Client: The target is a BLUF domain-containing protein from Brevundimonas, possibly just one domain of it: MTSPIERIVYRSDAVALSEGPIDVSGIVSTSVRNNAKRRVTGALALRDGTFVQVLEGDPEVLTALLETLEGDDRHRNVRVLARWPVQAQLFMGWAMALVDTRGLSAHHSKLLTQTGSGAQVTGVMIDLASARLGSMI

The starting design is an 86-residue minibinder: MDRKLTKETAKELVEAYKIEDPDEREKVLQKIYRKYRKKSWDLAAYGYLLMDVLLSENAEKNLADFIVFAEGTPMIMLIDIYFELA

Predicted complex (target, then binder):
């Protein structure tokens, strides 16, 4: 395995901004434009007040992006679950796919927001994105 | 998840895993991913993720953890067929 690509999975606690509820759509639109320029792909979920994000791309770019995300006031307590070399960007075509967590089983919800490893969380995110992407592919 | 397509994918992944040269194996895995992504993105993504797990440093532990996730998803069919063929 010699891929220059990494995948990072992190969780964070969503923070309601002073202007009202959690600003998910603003995060998505800004990230789509900026991540595409840096060849970063991924997915973002919000469930039970917890953000879960998968990011894929060049390791140095991802490190810089993590530093930016840690300073973002839309969430707190960023905690990286896993960071590992990978062979492909699985979320190609999506600078950041916002996945719908409605209908998620209790088992997968717990993996997503509490107990899952990086691979388990990535698998849940693929499952969630598959439901959305099936209508777009 | 289509069982026929899943079996086709698993067959190619089994053969790819046997390739000893990491650079050649990576080329074959990327080709498999591109081929099956056009037919079923989620199947292709699951297949690549399975290979990430199997090629990881702590593969046995990571696979056991991954199976816990996979129960209750279409991924379990791919895993079952992969190991039936391997």
């Amino acid at each position: 395995m010699t891929s220059p690509i990494e995948r990072i999975v992190y969780r964070s606690d969503a923070v309601a901004l002073s202007e009202g509820p959690i600003d998910v759509s603003g995060i998505v639109s800004t990230s789509v434009r900026n991540n595409a320029k840096r060849r970063v792909t991924g997915a973002l979920a919000l469930r039970d007040g917890t953000f879960v994000q998968v990011l894929e791309g060049d390791p140095e770019v991802l490190t810089a992006l993590l530093e930016t995300l840690e300073g973002d006031d839309r969430h707190r307590n960023v905690r990286v679950l896993a960071r590992w070399p990978v062979q492909a960007q699985l979320f190609m075509g999506w600078a950041m796919a916002l996945v719908d967590t409605r209908g998620l089983s209790a088992h997968h919800s717990k993996l997503l927001t509490q107990t899952g490893s990086g691979a388990q969380v990535t698998g849940v995110m693929i499952d969630l994105a598959s439901a959305r992407l099936g209508s777009m592919i | 998840m289509d069982r026929k397509l899943t079996k086709e994918t698993a067959k190619e992944l089994v053969e790819a895993y046997k390739i000893e040269d990491p650079d050649e194996r990576e080329k074959v895995l990327q080709k498999i991913y591109r081929k099956y992504r056009k037919k079923s993105w989620d199947l292709a993504a699951y297949g690549y993720l399975l290979m990430d797990v199997l090629l990881s440093e702590n593969a046995e532990k990571n696979l056991a953890d991954f199976i816990v996730f996979a129960e209750g998803t279409p991924m379990i069919m791919l895993i079952d067929i992969y190991f039936e063929l391997a």

How does it sit on the target?

Consultant: Every structure and outcome here comes from computation, with nothing measured in an assay. Binder helix 3 runs through the middle of the interface. Its W41 lies against target F91, I126, A129 and S130, its A45, Y46 and L49 cover target I126 and T122, and its D52 forms a salt bridge with target R7. On one flank, binder helix 2 follows the target loop carrying Q87 and L90. On the other, binder helix 4 meets the target helices around H108 and Q120.

Client: Binder F69, in helix 4, rests against target H108, L111, Q120, G123 and V124, and its backbone hydrogen-bonds to H108. Suppose F69W were present. Would this become a poorer binder?

Consultant: Yes, a far poorer one in the prediction. The candidate has no reliable placement on the target, so there are no new contacts to read. Tryptophan's double ring may be too bulky for this spot.

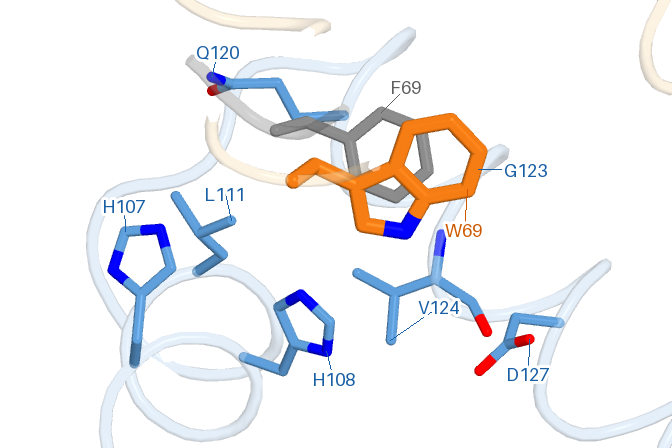
F69W beside target H108, L111, Q120 and V124, with the old side chain gray, the new one orange and target residues blue. Each close-up shows one of several predicted models, with close polar atoms joined by dashes; a bond that most other predictions lack is treated as absent in the text.

Client: Binder D52, in helix 3, pairs with R7 on a target strand. Rate D52N as positive, negative or null for affinity.

Consultant: Negative, most likely, and by a large predicted margin. No trustworthy bound arrangement emerges. Asparagine has nearly the shape of aspartate without the charge, which suggests that the salt bridge matters.

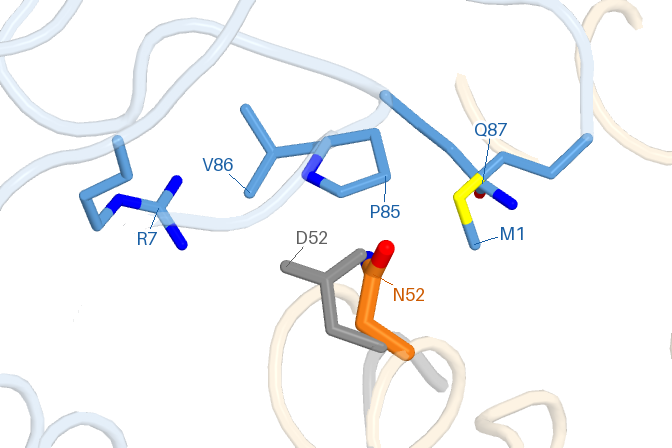
D52N, overlaid on the earlier design's pose, near target R7, V86 and Q87.

Client: Back at binder F69, whose ring lies against target G123 and V124, is F69I harmful or helpful?

Consultant: Very harmful, the prediction suggests, and the starting design remains the running best. Where this candidate would sit is uncertain. Isoleucine is hydrophobic but branched and shorter, so greasiness alone probably cannot replace a flat ring.

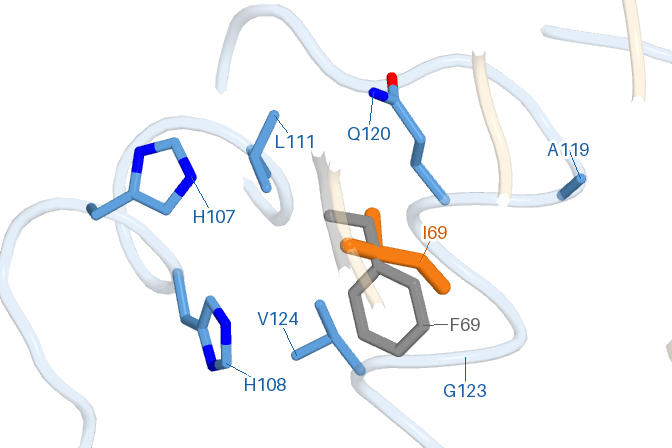
F69I among target H108, L111, A119, Q120 and V124.

Client: Binder E26, in helix 2, touches target Q87, while binder D42, in helix 3, touches and hydrogen-bonds to target S130. Say whether E26K+D42Q hurts or helps binding.

Consultant: It is predicted to help, and both swaps enter the running best. K26 still touches Q87, and Q42 stays against S130 without the hydrogen bond, so the contacts don't explain the gain. Removing a negative charge near target D127 might contribute, but neither swap can be credited separately.

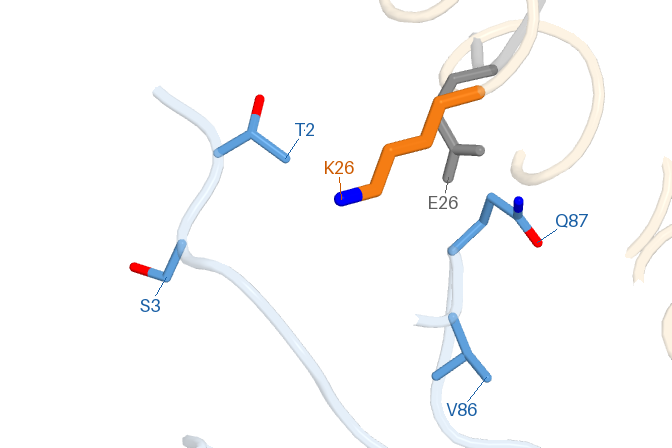
E26K near target T2, S3, V86 and Q87.

Client: Binder W41 now lies against target F91, W94, I126, A129 and S130, and hydrogen-bonds to the backbone of target L90. With W41Q, would binding be poorer?

Consultant: Yes, it is expected to be. Q41 hydrogen-bonds to target W94 and the target M92 backbone, and binder L49 reaches target L90. Of the tryptophan's packing partners, though, only W94 remains. The new polar bonds apparently cannot repay the loss of a broad ring spanning the target's loop and helix.

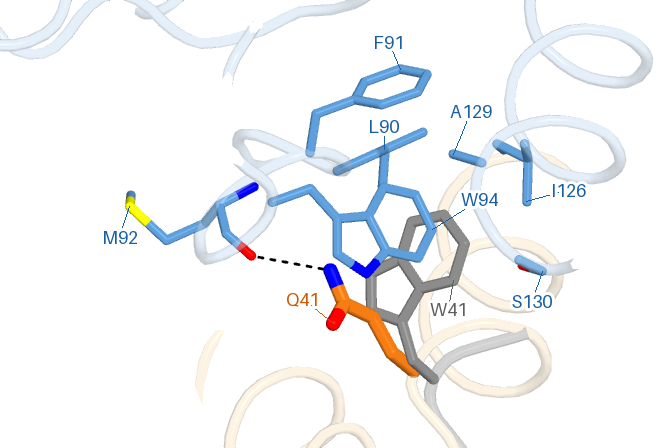
W41Q with target L90, F91, M92, W94 and I126.

Client: Binder Q42 leans on target S130. Would you rate Q42H positive, negative or null for affinity?

Consultant: Positive, by the prediction, so H42 joins K26 in the running best. Histidine stays against S130 and hydrogen-bonds to both it and target D127. Binder Y46 also settles against D127, and binder L55 against target Q87. The histidine ring can donate and accept hydrogen bonds, which plausibly suits a neighbouring acid and hydroxyl.

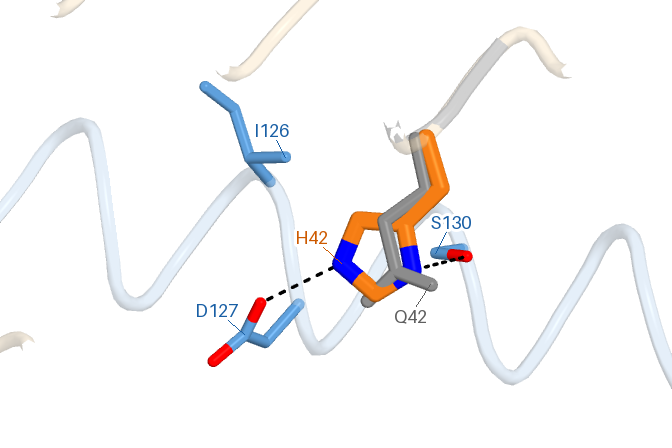
Q42H beside target I126, D127 and S130.

Client: In this running best, binder F69 contacts target H108, Q120, G123 and V124. Is F69H harmful or helpful?

Consultant: Harmful, apparently, with a large drop in predicted binding. H69 keeps those neighbours and adds a hydrogen bond to target D127, but its backbone bond to H108 disappears, and binder F66 leaves target A119. A smaller, more polar ring may seat helix 4 less well.

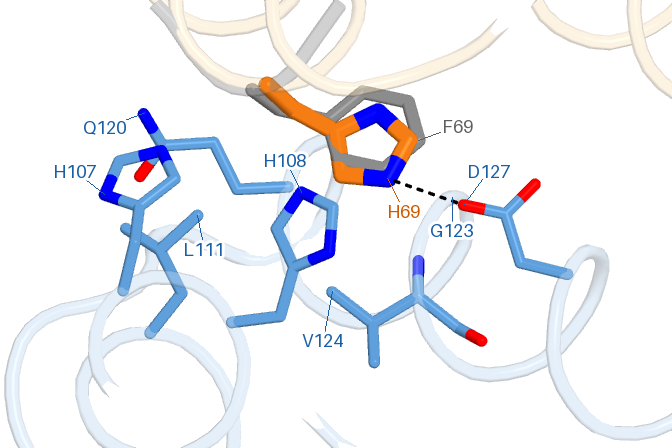
F69H among target H108, Q120, G123, V124 and D127.

Client: Binder H42 hydrogen-bonds to target D127 and S130. Tell me whether H42E hurts or helps.

Consultant: It hurts the modelled binding. E42 still touches S130, but loses the hydrogen bonds and brings a negative charge close to D127. Repulsion between the acids is a likely part of the cost.

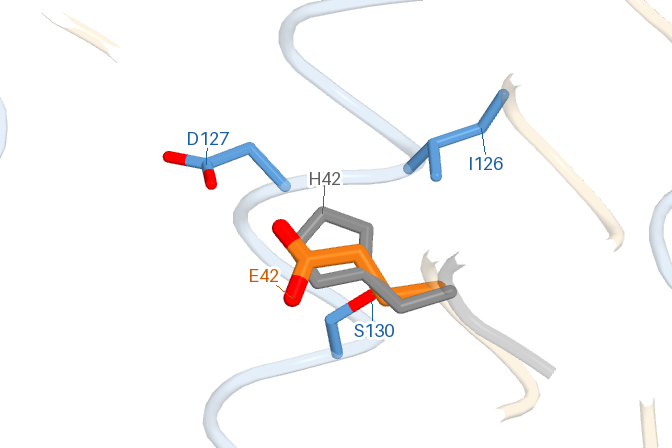
H42E next to target I126, D127 and S130.

Client: Binder V53, in helix 3, only grazes target A119. Suppose V53M were present. Would the candidate bind less well?

Consultant: Yes, as computed. M53 makes fuller contact with A119, so the contacts alone don't account for the loss. The longer side chain may crowd this part of the interface.

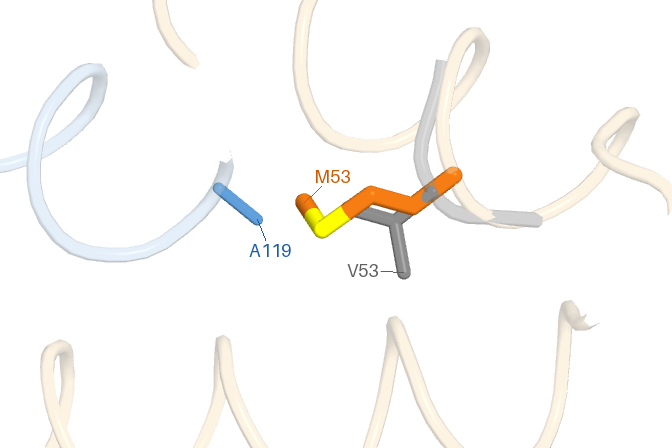
V53M beside target A119.

Client: Binder Y48, in helix 3, lies along target Q87, A88 and L90. Rate Y48M for affinity: positive, negative or null?

Consultant: Strongly positive in the prediction, and M48 is carried forward with K26 and H42. Methionine keeps only the contact with L90. A flexible nonpolar chain may fit that leucine while leaving the target loop more room than tyrosine does, although the contacts don't establish this.

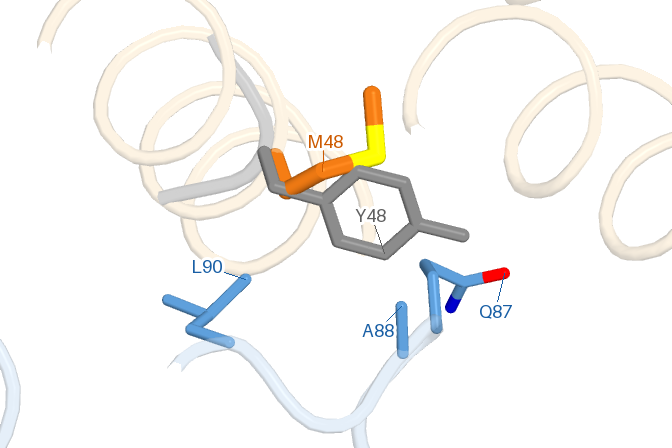
Y48M against target Q87, A88 and L90.

Client: Binder H42 still bonds to target D127 and S130. Is H42F helpful or harmful?

Consultant: Harmful to predicted binding. F42 rests on target I126 and S130, while binder Y46 gains contact with target G123 and binder F69 with target L111. However, the histidine's hydrogen bonds go, as does the bond from Y46 to D127. Histidine's value here seems to lie in its polar nitrogens, which phenylalanine lacks.

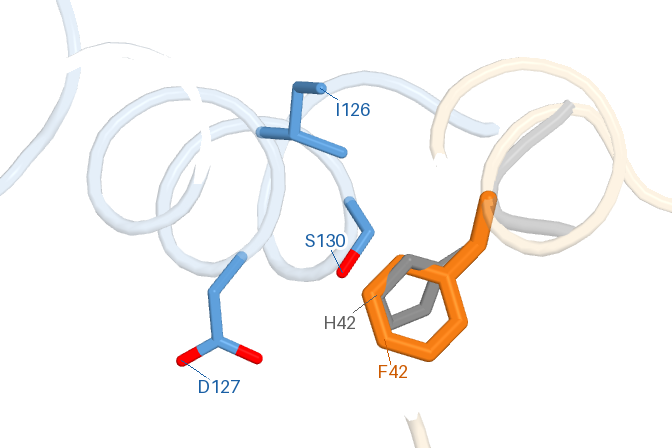
H42F with target I126, D127 and S130.

Client: Binder Y33, in helix 2, touches target L90 and hydrogen-bonds to its backbone. Binder F66, in helix 4, touches target A119. Does Y33E+F66Y hurt or help?

Consultant: It is computed to hurt. E33 meets target M92 instead, and Y66 finds no lasting partner. Binder Y17 and R25 pick up target Q87, and binder L29 picks up target A88, but binder D23 and K26 let go of target T2, and K26 also leaves Q87. Helix 2 seems to shift, though either swap could be responsible for the loss.

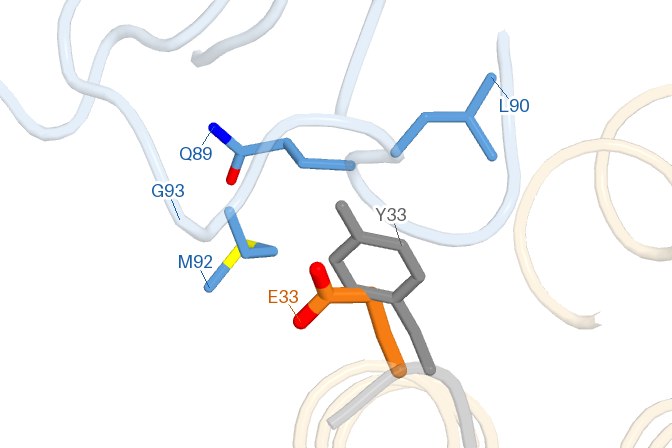
Y33E, with the old binder overlaid on the new pose, near target Q89, L90, M92 and G93.

Client: Binder L29, in helix 2, touches target Q87, and binder F69 now contacts target H108, Q120, G123, V124 and D127. Would L29T+F69N make a poorer binder?

Consultant: Yes, a poorer one is predicted. T29 still touches Q87, but N69 retains only Q120. Binder D65 gains contacts with target S117 and Q120, while binder W41, F66 and V68 lose contacts with target L90, A119 and H107, respectively. Losing the ring is a plausible cause, but the effect of L29T is not separated from it.

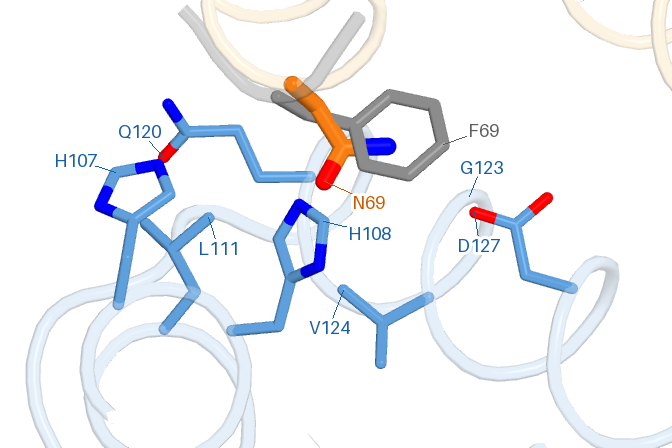
F69N near target H107, H108, Q120, V124 and D127.

Client: Take binder F69 with those same neighbours and its backbone bond to target H108. Rate F69Y as positive, negative or null.

Consultant: Null, most likely: predicted affinity is about the same, and the running best keeps F69. Y69 preserves the backbone bond and most of the packing, and adds hydrogen bonds to target D127 and the target G123 backbone. The six-membered ring seems to be what fits, and the new bonds may just offset the cost of taking the hydroxyl out of water.

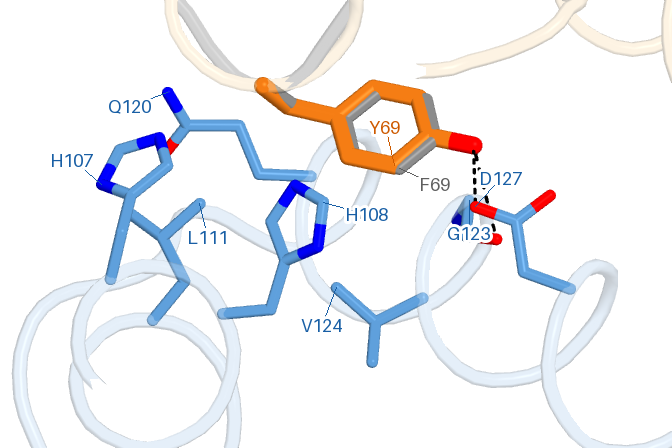
F69Y among target H108, Q120, G123, V124 and D127.

Client: Binder D52 pairs with target R7, touches target V86 and hydrogen-bonds to the target Q87 backbone, while binder F69 sits between target H108 and V124. Is D52H+F69T harmful or helpful?

Consultant: Harmful, going by the prediction. H52 trades the salt bridge for packing and a hydrogen bond with target W84. T69 keeps the backbone bond to H108, touches target L111 and Q120, and hydrogen-bonds to Q120. Binder Q30, Y33 and H42 gain some packing, but binder D23 and K26 release the target's N-terminal loop. Both the missing charge and the missing ring could contribute.

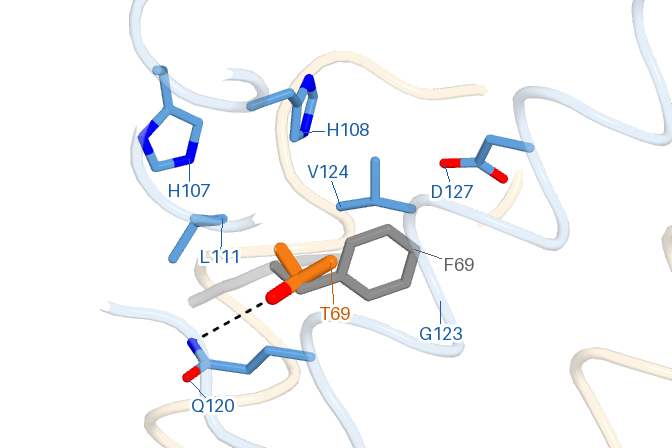
F69T beside target H108, L111, Q120 and V124.

Client: Binder R37, in helix 2, just brushes target M92. Say whether R37F hurts or helps binding.

Consultant: Neither, as modelled, so R37 stays. F37 makes no consistent contact with the target, which suggests that this position is too peripheral to matter much.

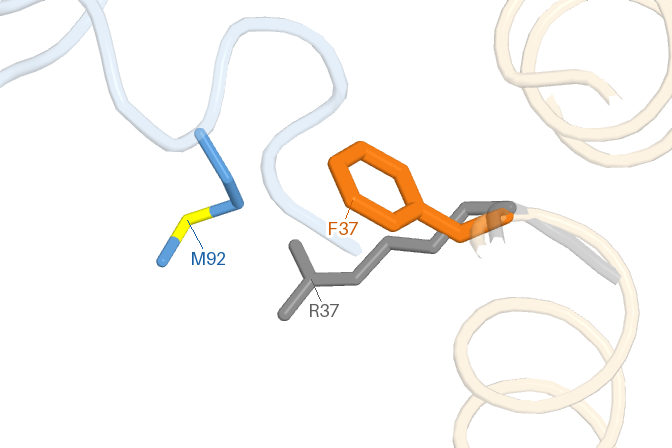
R37F near target M92.

Client: Binder H42 bonds to target D127 and S130, and the backbone of binder D65, in helix 4, bonds to target Q120. Suppose H42S+D65Y were present. Would binding be poorer?

Consultant: Yes, it is predicted to be. S42 scarcely reaches target I126 and S130, while Y65 keeps the backbone bond. Binder F69 gains target L111, but binder Y46 no longer presses against D127. Serine is probably too short to do the histidine's job, though D65Y may share the blame.

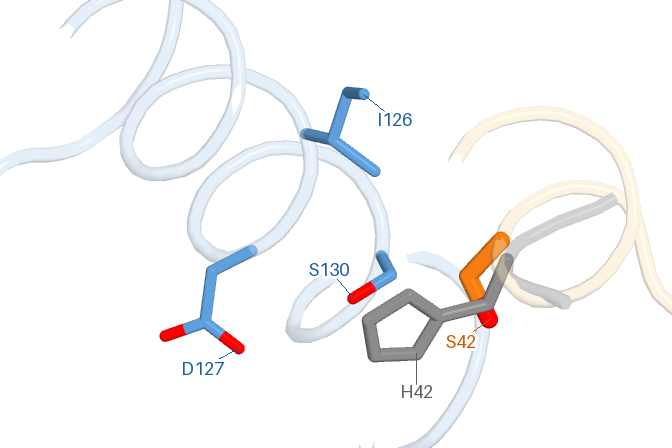
H42S with target I126, D127 and S130.

Client: Which design ranks highest overall?

Consultant: The one carrying E26K+D42H+Y48M relative to the start. It is predicted to bind far better than the starting design, and its interface is modelled with confidence. Its sequence is: MDRKLTKETAKELVEAYKIEDPDERKKVLQKIYRKYRKKSWHLAAYGMLLMDVLLSENAEKNLADFIVFAEGTPMIMLIDIYFELA

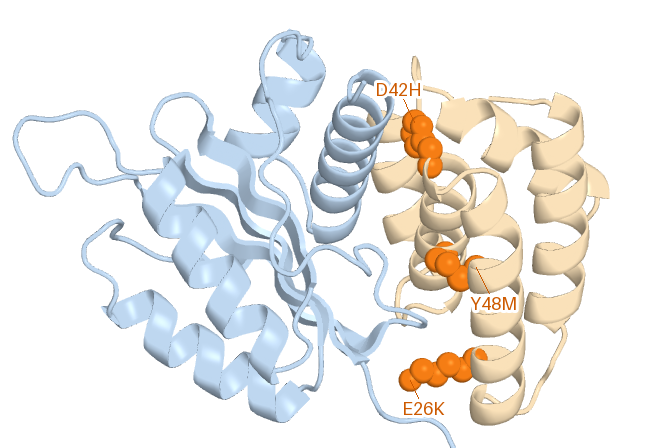
The whole final complex, with the target pale blue, the binder pale orange and the side chains changed by E26K+D42H+Y48M as orange spheres.

Client: What does this target want from a binder?

Consultant: The predictions favor a broad aromatic side chain at binder position 41, where tryptophan spans target F91, W94 and I126, and an acid at binder 52 facing target R7. At binder 69 they favor phenylalanine or tyrosine against target G123 and V124. They prefer histidine at binder 42, bonding to target D127 and S130, and methionine over tyrosine at binder 48, beside target L90. Binder K26, Y33 and F66 support the flanks, although the evidence for each comes only from paired swaps.

On the binder, the predictions argue against a bulkier, branched or smaller polar residue at 69, loss of the charge at 52, glutamine at 41, glutamate or phenylalanine at 42, and methionine at 53. Extra contacts alone are a poor guide here, since the favored side chains appear to be those that match their patch of the target in size, shape and charge.